# Antibody substitutions against a Gustavvirus head-to-tail stopper

The target is the head-to-tail stopper of an unclassified Gustavvirus, possibly just one domain of it.

Target sequence: MNHRLGSLPTIGLNNTAPGLHEHGLAKLEIGYPCQCGETVRVSVIQPTDVWTDATAVSYHVSDLGRRAREAWGAHVRGEL

Starting Fv, numbered sequentially along each chain: VH: EVQLVESGGGLVQPGGSLRLSCAASGFTISSYTIHWVRQAPGKGLEWVGWIRVKDGKTDYADSVKGRFTISADTSKNTAYLQMNSLRAEDTAVYYCARREFDESYWGQGTLVTVSS VL: DIQMTQSPSSLSASVGDRVTITCRASQDIFELLAWYQQKPGKAPKLLIYSADSLKSGVPSRFSGSGSGTDFTLTISSLQPEDFATYYCQQEHSRPLTFGQGTKVEIK

All structures are models, and every verdict on whether binding rises, falls or holds comes from computation rather than measurement.

## Heavy-chain loops facing target E38 and E70

The first step is heavy-chain R52Q, in CDR-H2. The arginine forms a salt bridge with target E38 and a hydrogen bond to the backbone of target L80. The variant ranks worse and is dropped. It cannot be placed reliably on the target, perhaps because glutamine lacks the reach and charge to serve this site.

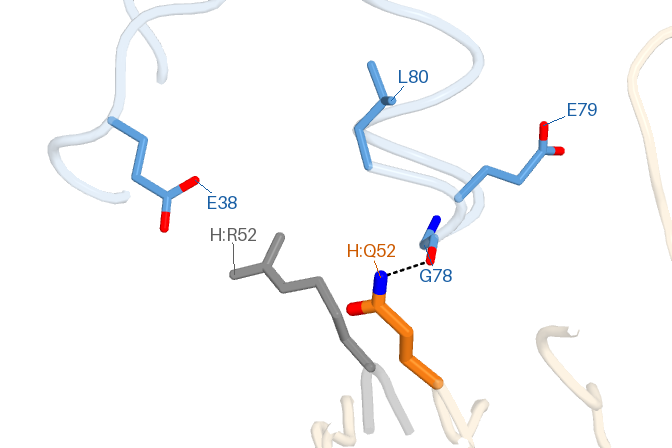
Heavy-chain R52Q near target E38, G78, E79 and L80, with the old side chain gray, the new one orange and target residues blue. Each close-up shows one of several predicted models, with close polar atoms joined by dashes; some don't hold up in repeat predictions, and the text doesn't count them.

Next, heavy-chain F101K replaces a CDR-H3 ring that rests against target E70. This is a predicted gain, and the variant becomes the incumbent. K101 forms a salt bridge with E70, and heavy-chain E100 settles against target E79. A flexible, positive side chain probably suits these acidic surroundings better than a hydrophobic ring.

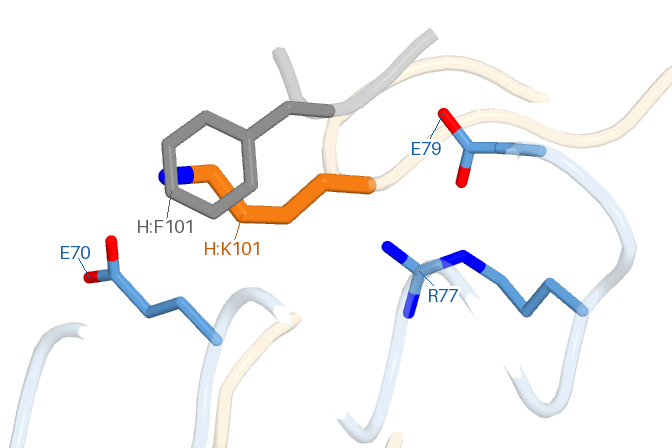
Heavy-chain F101K with target E70, R77 and E79.

Heavy-chain R52P removes the arginine linking target E38 and L80. The predicted loss is large, and R52 stays. No dependable binding mode emerges; proline cannot donate a hydrogen bond and may also distort the loop.

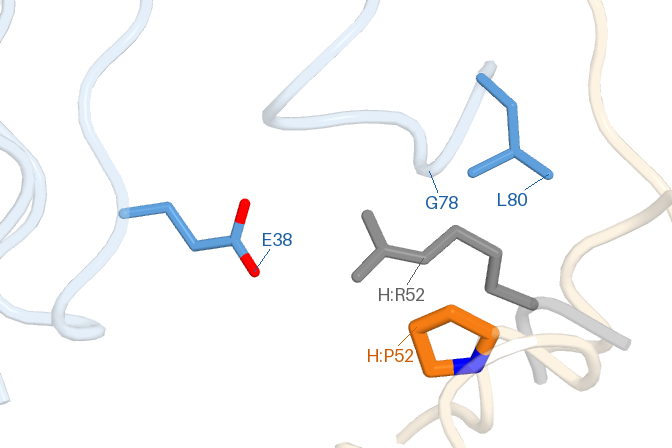
Heavy-chain R52P with target E38, G78 and L80.

The next step combines heavy-chain R99Q, E100D and K101Y. The old residues touch target R77, E79 and E70 respectively, with R99 close to a like charge and K101 in its salt bridge. The combination ranks far worse and is discarded. Its placement is uncertain, so no single substitution can be blamed, although CDR-H3 gives up positive charge next to target glutamates.

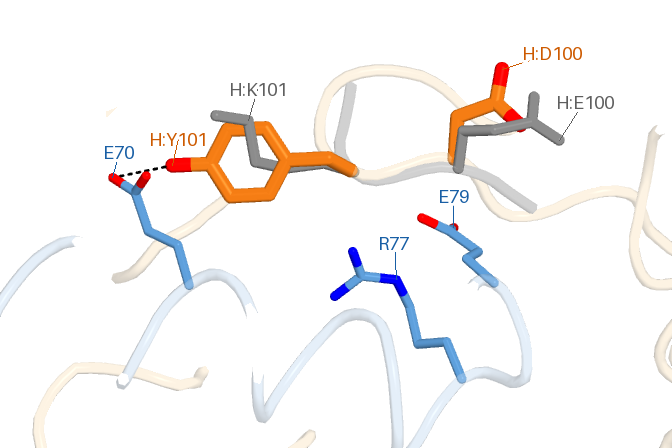
Heavy-chain K101Y and E100D with target E70, R77 and E79.

## Around the target's C-terminal helix and tail

Heavy-chain T33A and K54R come together with light-chain H92Y. T33, in CDR-H1, touches target G78 and hydrogen-bonds to its backbone, while K54 has no lasting contact. H92, in CDR-L3, bonds through its own backbone to target W72. The modelled interaction gets stronger, and all three enter the incumbent.

A33 keeps the G78 contact without the hydrogen bond, and R54 only grazes the target's tail. Y92 retains the backbone bond and also lies against W72. Heavy-chain R52 closes in on target G78 and L80, while heavy-chain W50 and light-chain R94 lose packing against target R77 and V76 respectively. The aromatic contact is a plausible contributor, but this step cannot apportion credit.

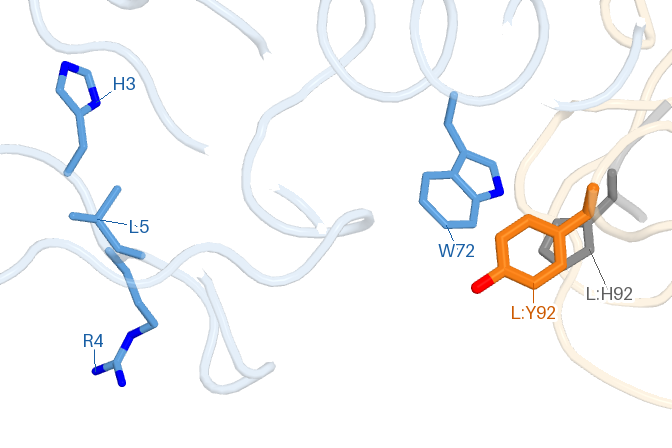
Light-chain H92Y with target H3, R4, L5 and W72.

Heavy-chain R52F replaces an arginine that now lies along target G78 and L80 as well as making its polar contacts. This is predicted to weaken binding greatly and is set aside. The model finds no trustworthy arrangement. A rigid ring with no hydrogen-bond donor seems poorly suited to exposed backbone beside an acid.

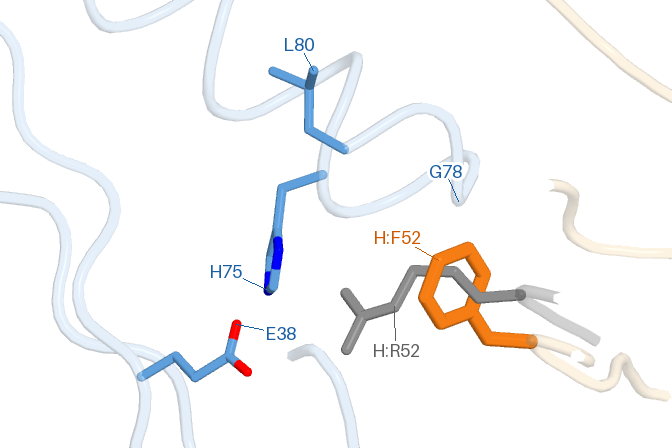
Heavy-chain R52F with target E38, H75, G78 and L80.

Another step joins heavy-chain W50S and R52I with light-chain S50T. Heavy-chain W50 hydrogen-bonds to the backbone of target V76 and touches G78, R52 spans target E38 and the tail, and light-chain S50 has no persistent contact. The variant ranks worse, leaving the incumbent in place.

Neither new residue at position 50 holds the target, and I52 touches only G78. The antibody shifts, with light-chain D1 and R94 picking up target H3 and R4 between them. These additions apparently cannot replace the heavy chain's lost hold on the tail.

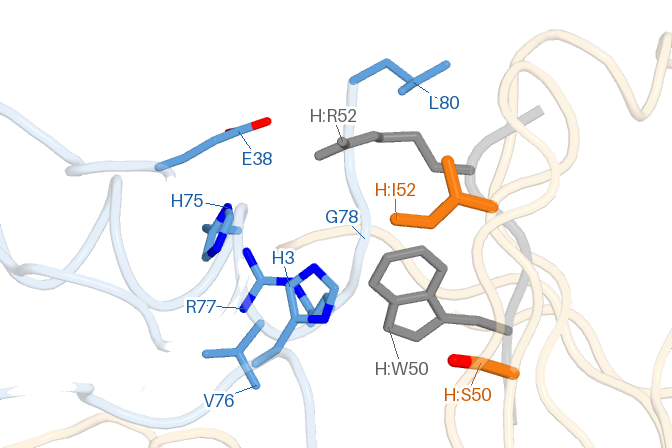
Heavy-chain R52I and W50S with target E38, V76, G78 and L80.

Heavy-chain K57R is then tried with light-chain R94G and L96Y. K57 touches target C36 and pairs with E38, R94 hydrogen-bonds to the backbone of target H75 and V76, and L96 sits against V76. A large predicted loss rules the set out. With no reliable complex, the cause stays unresolved; glycine might loosen CDR-L3, or tyrosine might crowd V76.

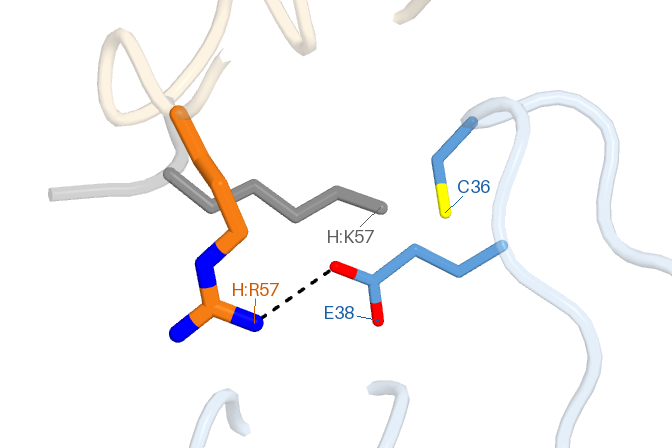
Heavy-chain K57R with target C36 and E38.

## CDR-H3, CDR-L3 and the target's two ends

Heavy-chain E100A trims a glutamate lying against target E79. The substitution is predicted to be harmless but brings no gain, so E100 remains. Alanine merely brushes target R77 and E79, suggesting that the original contact contributes little.

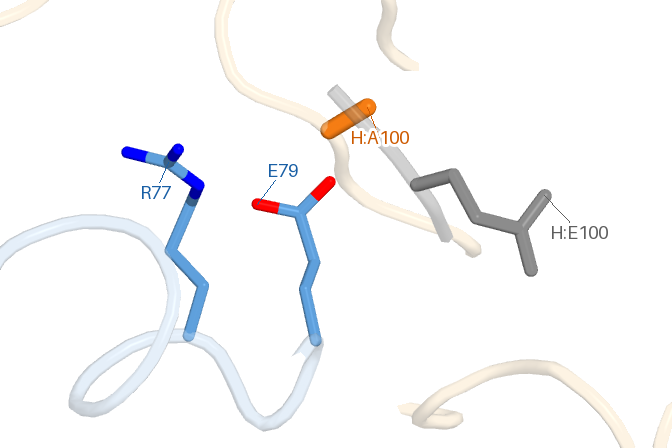
Heavy-chain E100A with target R77 and E79.

Light-chain R94T shortens the residue that bonds to the backbone of target H75 and V76. It ranks far better and becomes the incumbent. T94 engages the target's N-terminus instead, nestling against H3 and hydrogen-bonding to its backbone, while its own backbone bonds with H3 and R4.

Heavy-chain W50 gains packing against target H3, V76 and R77, although heavy-chain K57 loses its packing against target C36 and E38. The small polar residue probably makes room for the N-terminal segment, letting the antibody hold both ends of the target.

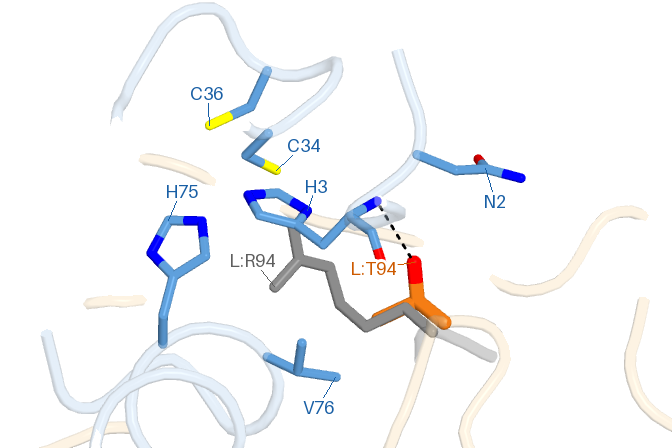
Light-chain R94T with target N2, H3, H75 and V76.

Heavy-chain E100Q neutralizes the glutamate, which sits against the like-charged target E79. Predicted binding is essentially unchanged, and the substitution is not kept. Q100 still touches E79, while heavy-chain K65 loses a hydrogen bond to target N2. Any repulsion between the glutamates appears to cost little.

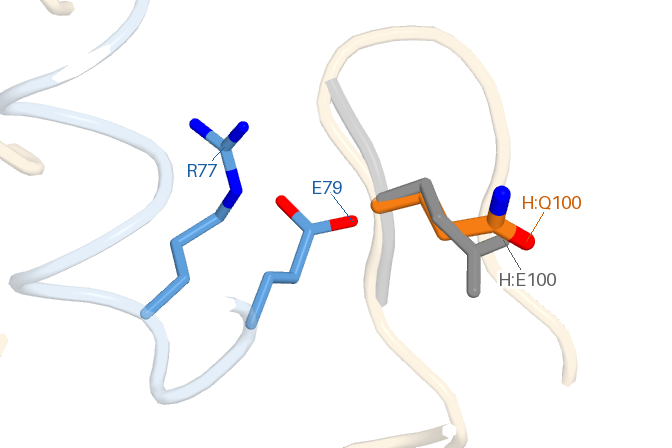
Heavy-chain E100Q with target R77 and E79.

Heavy-chain W50D removes a ring that contacts target H3, V76, R77 and G78 and bonds to the V76 backbone. The modelled interaction gets weaker, so tryptophan is retained. Aspartate hardly reaches V76 and R77, and heavy-chain D59 loses its hold on target H3, though heavy-chain R54 gains contact with target L80. As the earlier serine variant also suggests, bulk here probably fills a space that small side chains leave open.

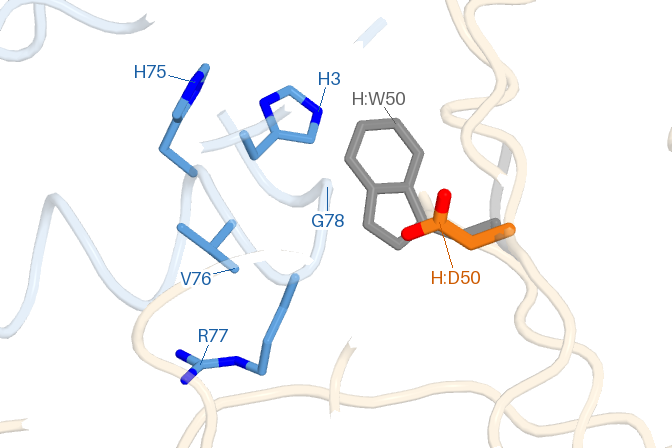
Heavy-chain W50D with target H3, V76, R77 and G78.

## The helix face and neighbouring loops

In CDR-L1, light-chain F30W, E31P and L32F arrive together. F30 and E31 both lie against target R69, E31 with a salt bridge, while L32 skims target R69, W72 and G73. The set is predicted to be harmful and is dropped.

F32 fits more closely against those helix residues, but W30 and P31 scarcely meet R69. Heavy-chain hydrogen bonds to target N2 and the H3 backbone also disappear. Losing the grip on R69 may outweigh the added packing, though the substitutions are not tested separately.

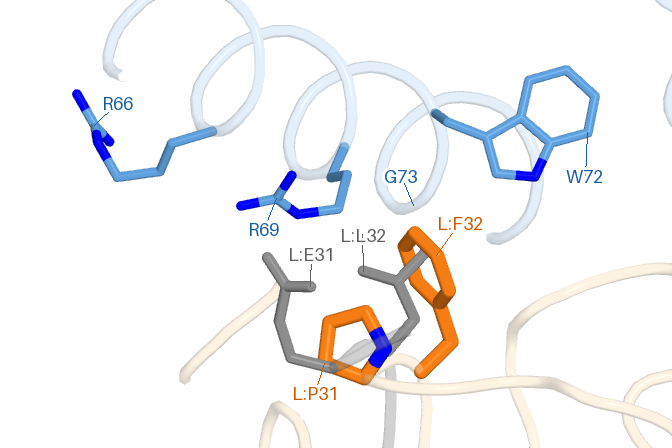
Light-chain L32F and E31P with target R66, R69, W72 and G73.

Heavy-chain E100Y puts a ring in place of the acid beside target E79. It ranks about the same, and the incumbent stands. Y100 keeps the contact, while heavy-chain K101 trades its salt bridge with target E70 for a backbone hydrogen bond to E79. Position 100 looks permissive, and that particular salt bridge may be replaceable.

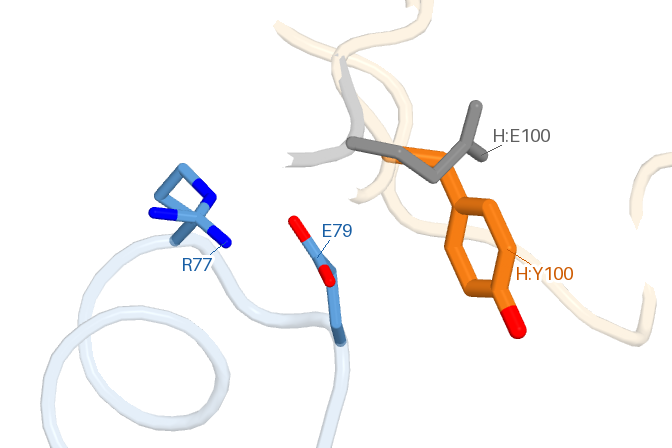
Heavy-chain E100Y with target R77 and E79.

Heavy-chain A33T and R52K are combined with light-chain S93A. A33 touches target G78, R52 connects target E38 with G78 and L80, and S93 rests on target R4. There is no clear predicted gain or loss, and none is carried forward.

T33 restores its hydrogen bond to G78, and A93 still touches R4. K52 keeps the G78 contact and the L80 backbone bond but makes no salt bridge with E38. A long, positive donor may therefore matter more than the bridge itself, although T33 could be compensating.

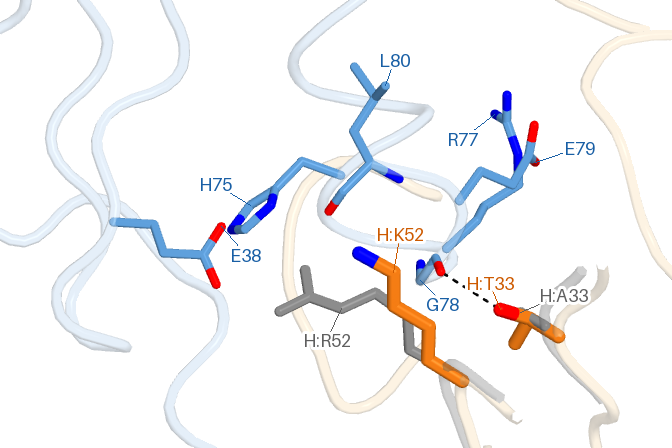
Heavy-chain R52K and A33T with target E38, G78 and L80.

Light-chain Y92L replaces the ring against target W72, at a position whose backbone also bonds to that residue. The result is a predicted loss, so Y92 stays. Leucine preserves the backbone bond but loses the packing, and heavy-chain D59 loses its bond to the target H3 backbone. This supports a role for tyrosine's broad aromatic face.

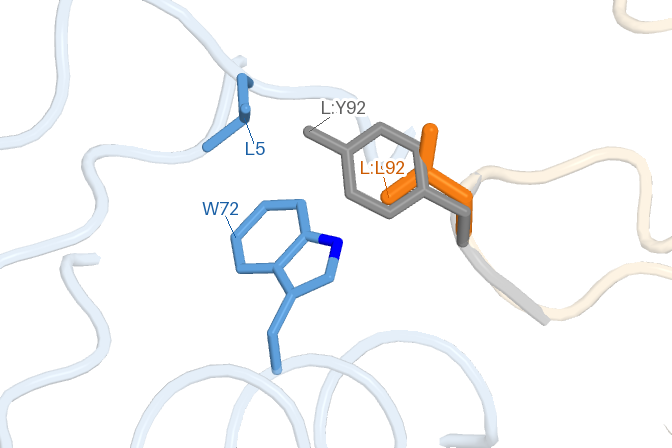
Light-chain Y92L with target L5 and W72.

## The assembled interface

The best design carries heavy-chain T33A, K54R and F101K with light-chain H92Y and R94T. It ranks far better than the start, and its interface is predicted with confidence.

Final sequences: VH: EVQLVESGGGLVQPGGSLRLSCAASGFTISSYAIHWVRQAPGKGLEWVGWIRVRDGKTDYADSVKGRFTISADTSKNTAYLQMNSLRAEDTAVYYCARREKDESYWGQGTLVTVSS VL: DIQMTQSPSSLSASVGDRVTITCRASQDIFELLAWYQQKPGKAPKLLIYSADSLKSGVPSRFSGSGSGTDFTLTISSLQPEDFATYYCQQEYSTPLTFGQGTKVEIK

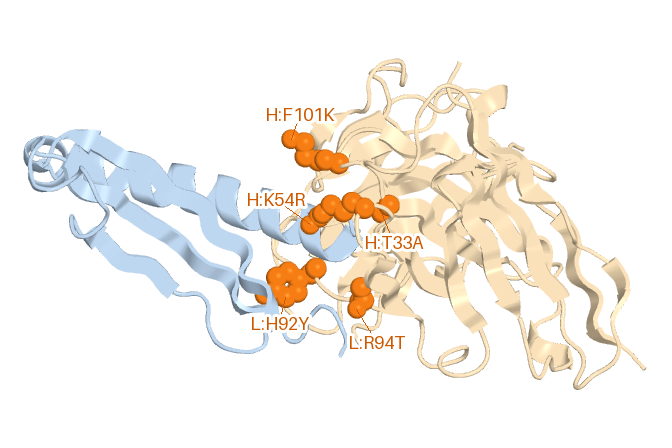
The whole final complex, with the target pale blue, the antibody pale orange and side chains that differ from the start as orange spheres.

The predictions favor a binder that holds the target's C-terminal helix and tail together with its N-terminus. Light-chain position 94 does best with a compact, polar threonine that lets target H3 and R4 approach. Heavy-chain position 50 favors a large aromatic between target H3 and V76, and position 52 a long, positive donor reaching the target L80 backbone. Tyrosine suits light-chain position 92 against target W72, and lysine suits heavy-chain position 101 near target E70 and E79.

Heavy-chain H35 and light-chain E91 meet target R77 but are untested, while light-chain F30 and E31 appear worth keeping against target R69. Heavy-chain position 100 accepts alanine, glutamine or tyrosine without predicted benefit. The models argue against shrinking heavy-chain W50, putting uncharged residues at heavy-chain position 52, or replacing light-chain Y92 with leucine.